The target is a helix-turn-helix domain-containing protein from Enterobacterales.

Target sequence: MNISEQVVSGIICWIDNNLDKNLTGNSVAARAGYSLRYFQGVFYKQTGVTLARYIRQRRMEMAARALTETKLPLAHICLQYGYPSPQAFIRAFSQAFHCTPGKYRKERTFPGVS

Starting nanobody sequence: QWQLVESGGGLVQAGGSLRLSCTASGFLFSQHSIGWYRQTAGNEREWVAFISRDGSTDYADSVKGRFTISRDNAKNTVYLQMNSLKPEDTAVYYCAATLLKSAYIPEDEYLYWGQGTPVTVSS

Modelled complex:
Amino acid sequence: MNISEQVVSGIICWIDNNLDKNLTGNSVAARAGYSLRYFQGVFYKQTGVTLARYIRQRRMEMAARALTETKLPLAHICLQYGYPSPQAFIRAFSQAFHCTPGKYRKERTFPGVS
Amino acid sequence: QWQLVESGGGLVQAGGSLRLSCTASGFLFSQHSIGWYRQTAGNEREWVAFISRDGSTDYADSVKGRFTISRDNAKNTVYLQMNSLKPEDTAVYYCAATLLKSAYIPEDEYLYWGQGTPVTVSS
Repeated sequence: MNISEQVVSGIICWIDNNLDKNLTGNSVAARAGYSLRYFQGVFYKQTGVTLARYIRQRRMEMAARALTETKLPLAHICLQYGYPSPQAFIRAFSQAFHCTPGKYRKERTFPGVS
Repeated sequence: QWQLVESGGGLVQAGGSLRLSCTASGFLFSQHSIGWYRQTAGNEREWVAFISRDGSTDYADSVKGRFTISRDNAKNTVYLQMNSLKPEDTAVYYCAATLLKSAYIPEDEYLYWGQGTPVTVSS
């Protein structure tokens, strides 16, 4: 693994452990030791996605896990992963998963009931 | 430059086995999870199996116990070993890559898809 790949892999690990924190492009790039513009280019070259898209995708993934693995209310999950309102969360989730968060939770809680 | 290529498909009799390969080039393979999907004509793609970038695996109920997914990061390759094949397994098989870690993400969160490898299981 070359130095560029080691930096990107380390940043992926750090993002994964900080998804419930206030992540900005500047703070992530500073953690990597680069300017934002340079780091965004390196990250995209190594991964195929923009830094912002990666953070959004991982937060949505963590929200989906919280829906099935916990009993936390939607409002709590919304706040935890940086959505401005439950309505914004419901809209974004429904676009991504093609069902509402409530339906997603219900269907994944009873996988054997068709 | 960013590519996934499936191989190993073909014609096989029911009860037989095939091993599919999904080989990646042009990206940081060790940080990607790989899903296998299949599609018959006129139907939506069906999820088959998933291997996370951390090595954990998951399978559709229809293939559990018959299919095994594995990865070799040194070769940038994921394998799908398909045993005890049935005519219902006939489909075009696709691999897809994501930076996400779980099998239950939507299809449109996969950014890179292979071209597919056809599998025919004759009765």

Every structure and every verdict on binding here is computed, not measured.

What does P106G do to the binder's CDR3 loop, with residues numbered sequentially along each chain?

Prediction: The modelled interaction stays about the same. Binder Pro106 rests against target Phe97, whereas glycine makes backbone hydrogen bonds with target Ala96 and His98. The pose shifts, adding hydrogen bonds to target Gln57 but losing the one between binder Leu28 and target Gln46. Gains and losses seem to cancel, and the starting sequence remains the best design so far.

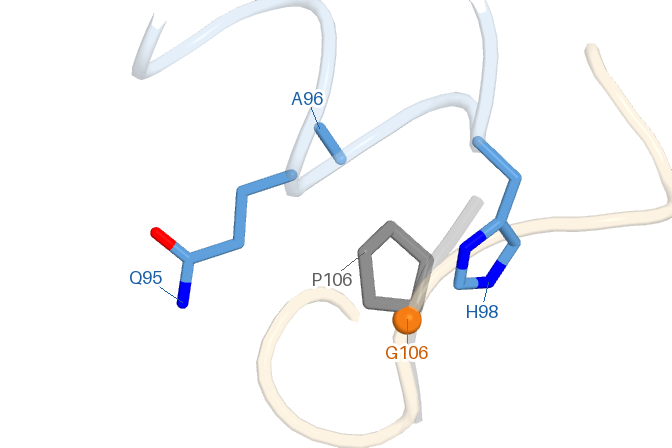
P106G near target Gln95, Ala96 and His98, with the old binder laid onto the new pose, the old side chain gray, the new residue orange and target residues blue. Each close-up shows one of several predicted models, with close polar atoms joined by dashes; the text counts only contacts that most of the models share.

How does a candidate with L100P and Y104D, both in CDR3, compare?

Prediction: It is predicted to bind far more weakly. Binder Leu100 lies against target Gln57, Arg58 and Glu61, while binder Tyr104 only grazes the target. The candidate cannot be placed reliably, so its contacts are unknown. Proline may sacrifice leucine's packing, but the effects of the two replacements cannot be separated.

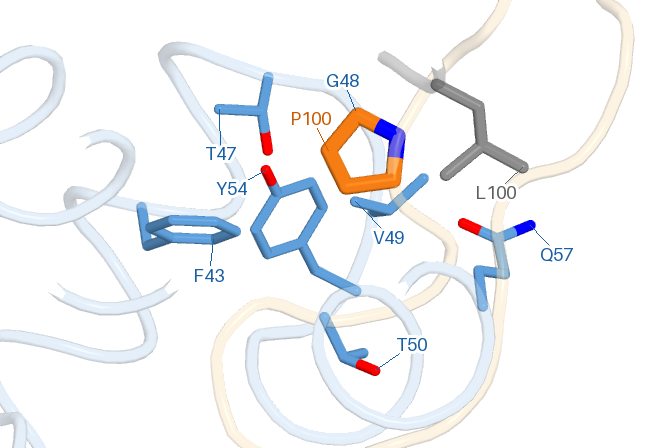
L100P laid onto the earlier pose, with target residues including Phe43, Val49, Tyr54 and Gln57.

What happens with L28Y in CDR1?

Prediction: The calculation disfavors it. Binder Leu28 sits against Glu5 and Val8 of a target helix and forms a backbone hydrogen bond with target Gln46. Tyrosine yields no dependable pose; its ring may fit this spot poorly.

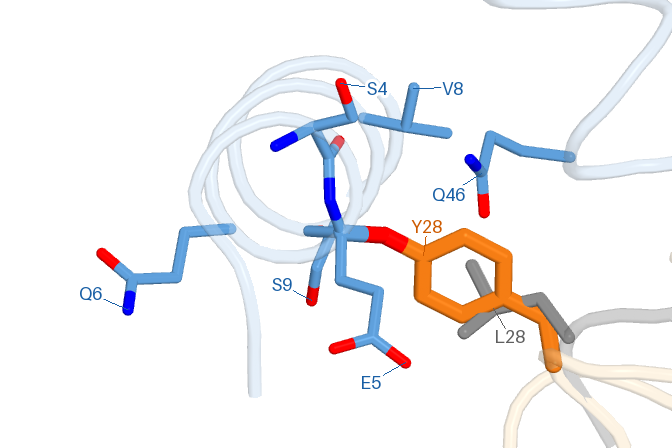
L28Y near target Glu5, Val8, Ser9 and Gln46.

How does I105P in CDR3 fare?

Prediction: The modelled interaction gets weaker. Binder Ile105 leans on target Glu61, and with proline the binding arrangement is uncertain. Proline restricts the backbone and removes its amide hydrogen, which could disturb the loop as well as this contact.

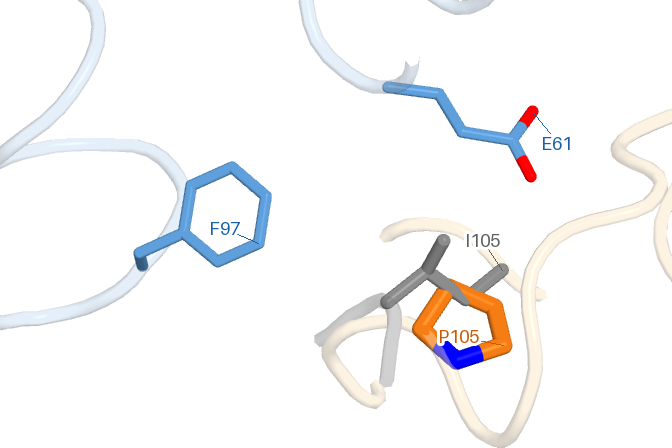
I105P laid onto the earlier pose, beside target Glu61 and Phe97.

What is the effect of L100V?

Prediction: This candidate is predicted to bind more weakly. No trustworthy pose shows what becomes of leucine's contacts with target Gln57, Arg58 and Glu61. Valine is also nonpolar, but it is shorter and branches nearer the backbone, so reach or shape probably matters.

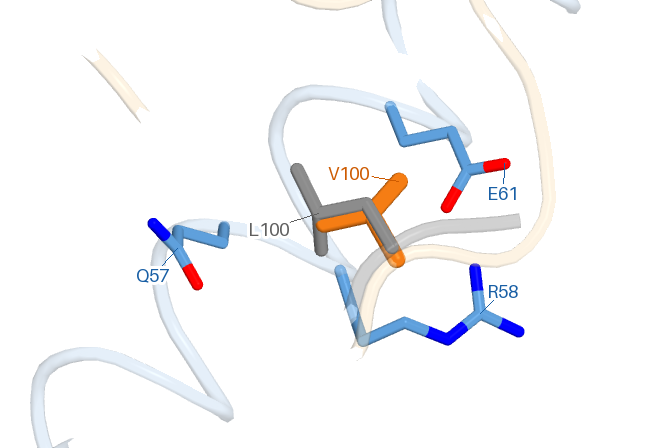
L100V beside target Gln57, Arg58 and Glu61.

What follows when D108S removes a negative charge from CDR3?

Prediction: Computed binding is essentially unchanged. Binder Asp108 only skims target Arg53, Ala96 and His98, and serine skims just Arg53, which suggests a peripheral position. Binder Trp2 gains contacts with target Tyr44 and Lys45, and binder Leu28 with target Ser9, to no evident benefit. The replacement is not kept.

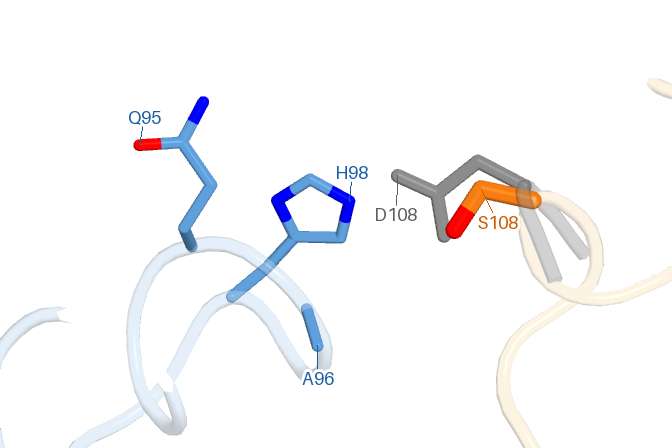
D108S near target Gln95, Ala96 and His98.

How do L100H and L111K perform together in CDR3?

Prediction: The pair is strongly disfavored by the calculation. Binder Leu100 meets the target helix around Arg58, and binder Leu111 covers target Val49. The new residues cannot be located with confidence. Both make a nonpolar side chain more polar, and either could account for the loss.

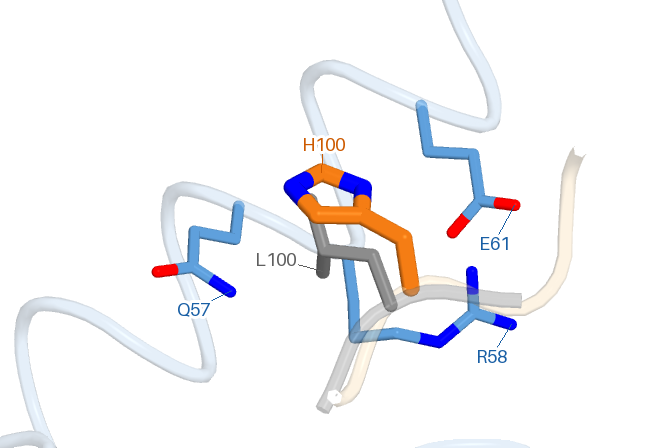
L100H beside target Gln57, Arg58 and Glu61.

What about H32P in CDR1 combined with S102G in CDR3?

Prediction: The modelled interaction gets much weaker. Binder His32 touches target Thr47 and hydrogen-bonds to its backbone, while binder Ser102 touches target Glu61 and bonds to it through its own backbone. No reliable pose emerges. Rigid proline or flexible glycine might unsettle the loop shapes behind these bonds.

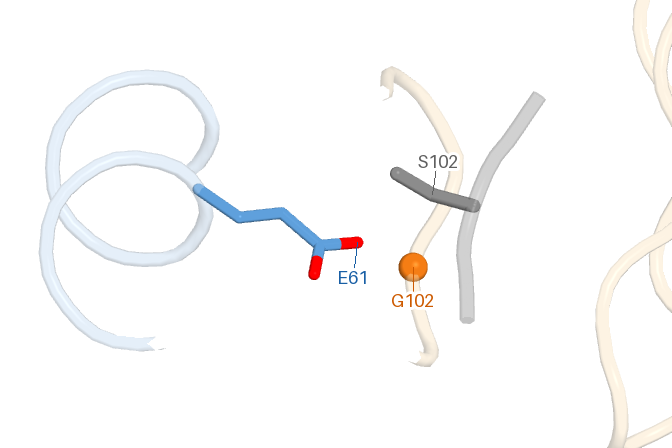
S102G beside target Glu61.

How does the calculation judge L28K?

Prediction: Much weaker binding is expected. A positive charge might seem to suit nearby target Glu5, but binder Leu28 also contacts the nonpolar target Val8. The candidate has no convincing pose, and the likely lesson is that charge cannot substitute for leucine's packing here.

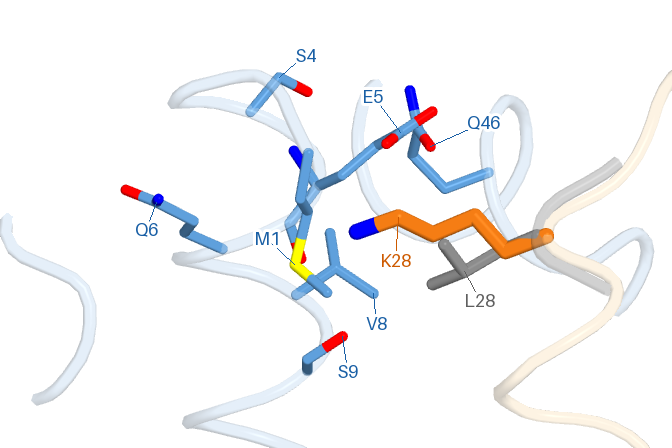
L28K laid onto the earlier pose, near target Glu5, Val8, Ser9 and Gln46.

What does L28H do at the same position?

Prediction: It is predicted to bind more weakly. Whether histidine retains leucine's contacts with target Glu5, Val8 and Gln46 is unresolved. Tyrosine, lysine and histidine all bring polar groups and different shapes, suggesting that this site prefers an aliphatic side chain.

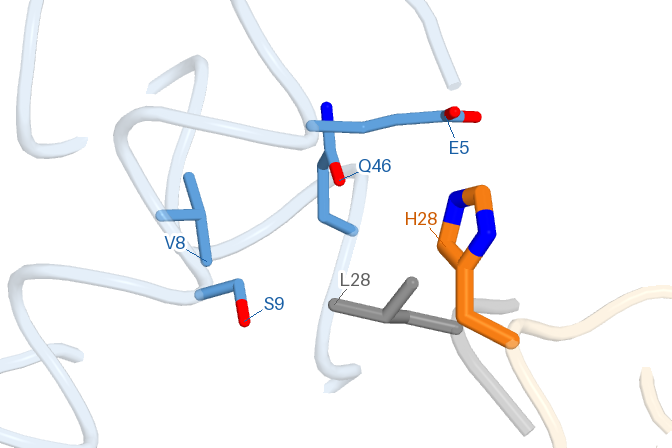
L28H near target Glu5, Val8, Ser9 and Gln46.

How does L100I, which exchanges leucine for its isomer, turn out?

Prediction: The modelled interaction weakens. Isoleucine matches leucine in size and nonpolar character, yet gives no secure placement against target Gln57, Arg58 and Glu61. Together with the valine result, this suggests that branching next to the backbone suits the position poorly.

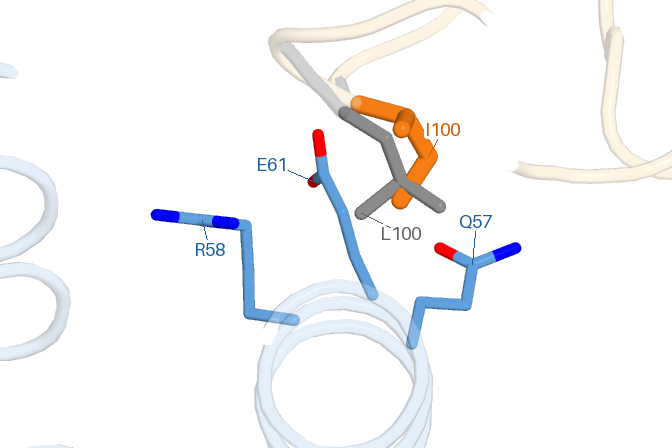
L100I beside target Gln57, Arg58 and Glu61.

What comes of F27L in CDR1?

Prediction: The calculation shows no clear preference. Binder Phe27 hardly reaches target Gln46, whereas leucine settles against it. Neighboring binder Leu28 loses its backbone hydrogen bond to that same residue, perhaps offsetting the gain. The starting sequence is still the best design so far.

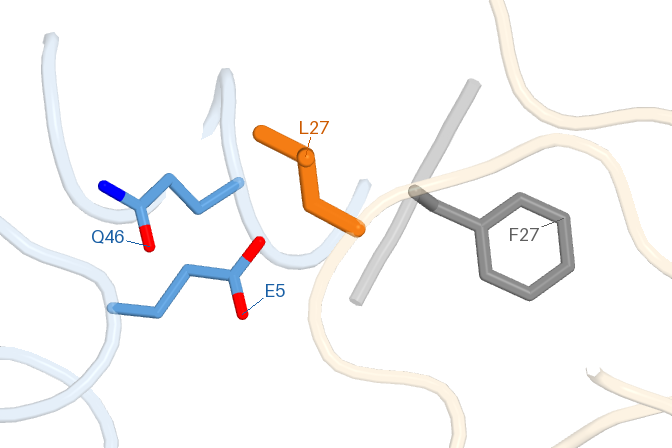
F27L near target Glu5 and Gln46.

What is the effect of E109F in CDR3?

Prediction: This candidate is predicted to bind far more tightly. Binder Glu109 hydrogen-bonds to target Gln57; phenylalanine instead lies against Gln57 and reaches target Met60 and Ala96. Covering this partly nonpolar patch with a ring is plausibly worth more than a hydrogen bond from a charged group that must shed water. E109F is carried forward.

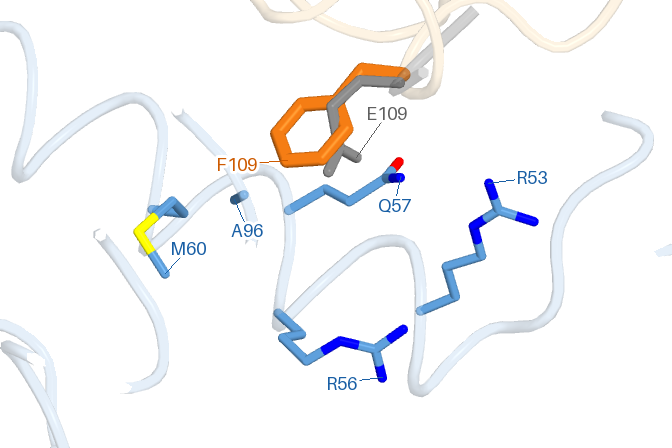
E109F among target Arg53, Arg56, Gln57, Met60 and Ala96.

With binder Phe109 in place, how do Q31W and D108S fare?

Prediction: The calculation disfavors the pair. In CDR1, binder Gln31 contacts target Ser9 and Ile12. Tryptophan keeps both, hydrogen-bonds to Ser9 and reaches target Cys13, while binder position 108 stays peripheral. These contacts do not explain the loss. Since D108S alone makes little difference in the starting design, the bulky tryptophan is the likelier cause, though it is not tested separately.

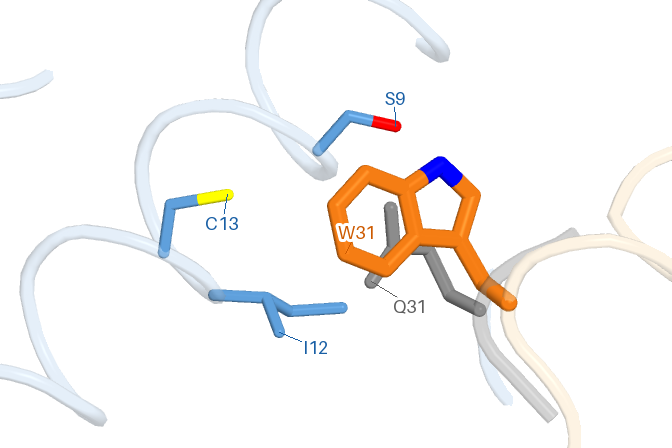
Q31W beside target Ser9, Ile12 and Cys13.

What happens when S102T adds a methyl group?

Prediction: Expected binding is about level with the best design so far. Like binder Ser102, threonine touches target Glu61 and hydrogen-bonds to it through both backbone and side chain. An extra contact with target Arg65 appears to add little, and serine stays.

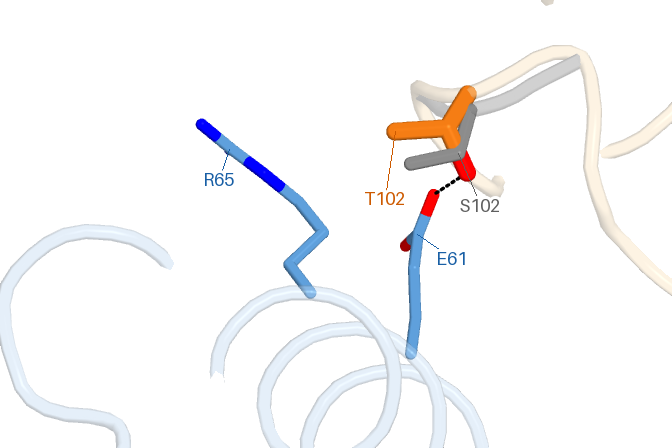
S102T beside target Glu61 and Arg65.

How does a candidate with H32Q in CDR1 and R53W in CDR2 compare?

Prediction: Its modelled interaction is far weaker. Binder His32 bonds to the backbone of target Thr47. Binder Arg53 forms a salt bridge with target Asp16 and a hydrogen bond with target Tyr54, despite the like charge of target Arg58 nearby. Neither replacement keeps a lasting contact. Binder Lys101 takes up a salt bridge with target Asp16, apparently too little to compensate, and each replacement's share of the loss is unknown.

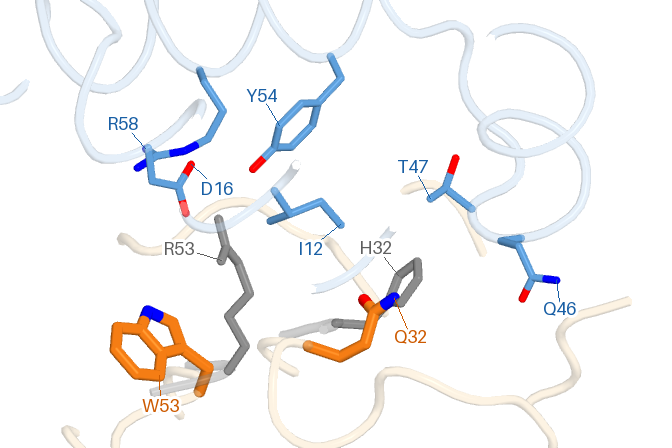
R53W and H32Q with target residues including Asp16, Thr47, Tyr54 and Arg58.

What does L111P do near the end of CDR3?

Prediction: The modelled interaction gets stronger. Proline preserves the contact that binder Leu111 makes with target Val49. Elsewhere, binder Leu99 now reaches target Ile12, and binder Tyr112 meets target Thr47. Proline may hold the loop in a shape that seats these residues better. L111P joins E109F in the best design so far.

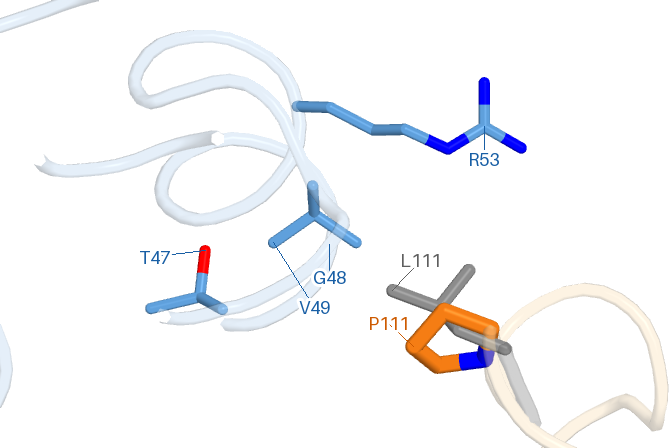
L111P near target Thr47, Gly48, Val49 and Arg53.

What results from pairing Y104F with P106N?

Prediction: The candidate is predicted to bind much more weakly. Binder position 104 goes from glancing contact to resting on target Glu61, Ala96 and Phe97. However, binder Pro106 covers target Ala96 and Phe97, whereas asparagine merely brushes target Gln95 and His98. Binder Leu28 also slips from target Glu5 and Val8 to Ser9. These losses may outweigh the ring's new packing, but neither replacement can be blamed alone.

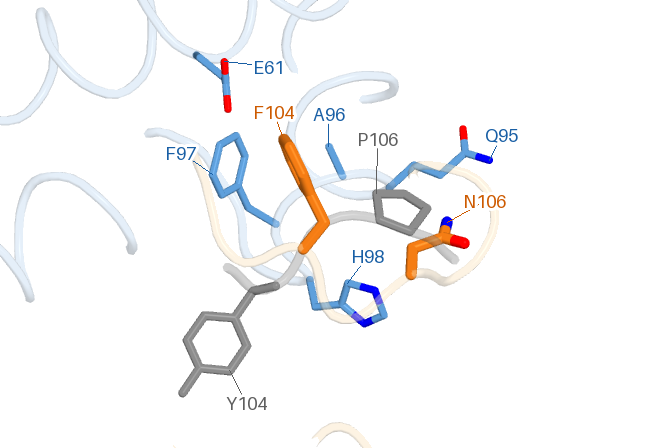
Y104F and P106N, with the old binder laid onto the new pose, near target Glu61, Gln95, Ala96, Phe97 and His98.

How do Q31V in CDR1 and Y112F in CDR3 fare together?

Prediction: They are favored by the calculation. Binder Val31 trades glutamine's hydrogen bond to target Ser9 for packing against Ser9 and Ile12. Binder Phe112 gives up tyrosine's hydrogen bonds to the backbone of target Thr47 and Gly48 but still lies against both. In the framework, binder Trp2 gains contacts with target Tyr44 and Gly48 and a hydrogen bond to the backbone of target Lys45. Better packing may outweigh the lost bonds, though the credit cannot be divided. Both replacements are kept.

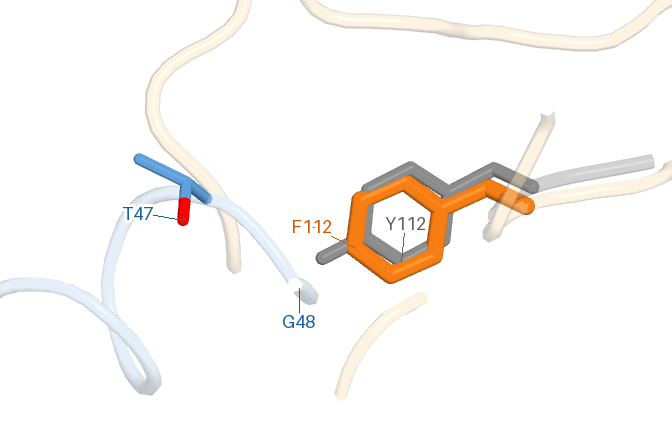
Y112F beside target Thr47 and Gly48.

The best design overall carries Q31V, E109F, L111P and Y112F. Its interface is modelled with confidence, and it is predicted to bind far more tightly than the start.

Final sequence: QWQLVESGGGLVQAGGSLRLSCTASGFLFSVHSIGWYRQTAGNEREWVAFISRDGSTDYADSVKGRFTISRDNAKNTVYLQMNSLKPEDTAVYYCAATLLKSAYIPEDFYPFWGQGTPVTVSS

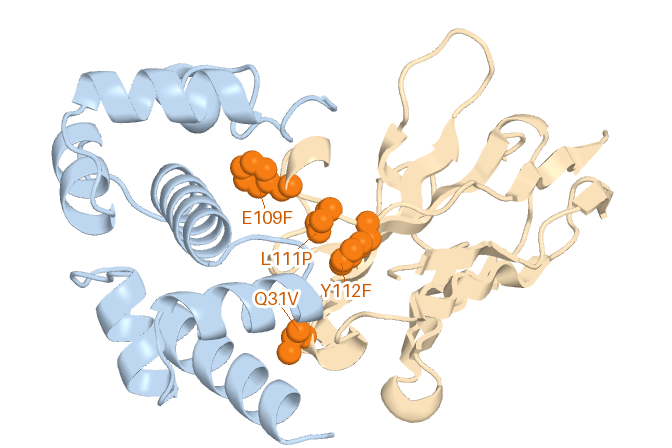
The whole final complex, with the target pale blue, the binder pale orange and the side chains that differ from the start as orange spheres.

Against this target, the predictions favor well-fitted nonpolar side chains, especially in CDR3. The clearest case is phenylalanine at binder position 109, against target Gln57 and Ala96. Leucine is preferred at binder position 100, against target Gln57, Arg58 and Glu61, and at binder position 28, against target Glu5 and Val8. Proline suits binder position 111, beside target Val49. Binder Val31 and Phe112 are favored as a pair. Binder Leu99 and Trp2 also make broad contact, though neither is varied.

The favored designs also keep their polar links: binder His32 to target Thr47, binder Arg53 to target Asp16 and Tyr54, and the backbone of binder Lys101 and Ser102 to target Glu61. Candidates that replace binder His32 along with Arg53 or Ser102 are strongly disfavored, while F27L, S102T, P106G and D108S are each tolerated alone.

The predictions advise against tyrosine, histidine or lysine at binder position 28, valine or isoleucine at 100, proline at 105, and the combination of Y104F with P106N. More tentatively, they discourage a bulky ring at binder position 31, where extra contacts come with weaker computed binding.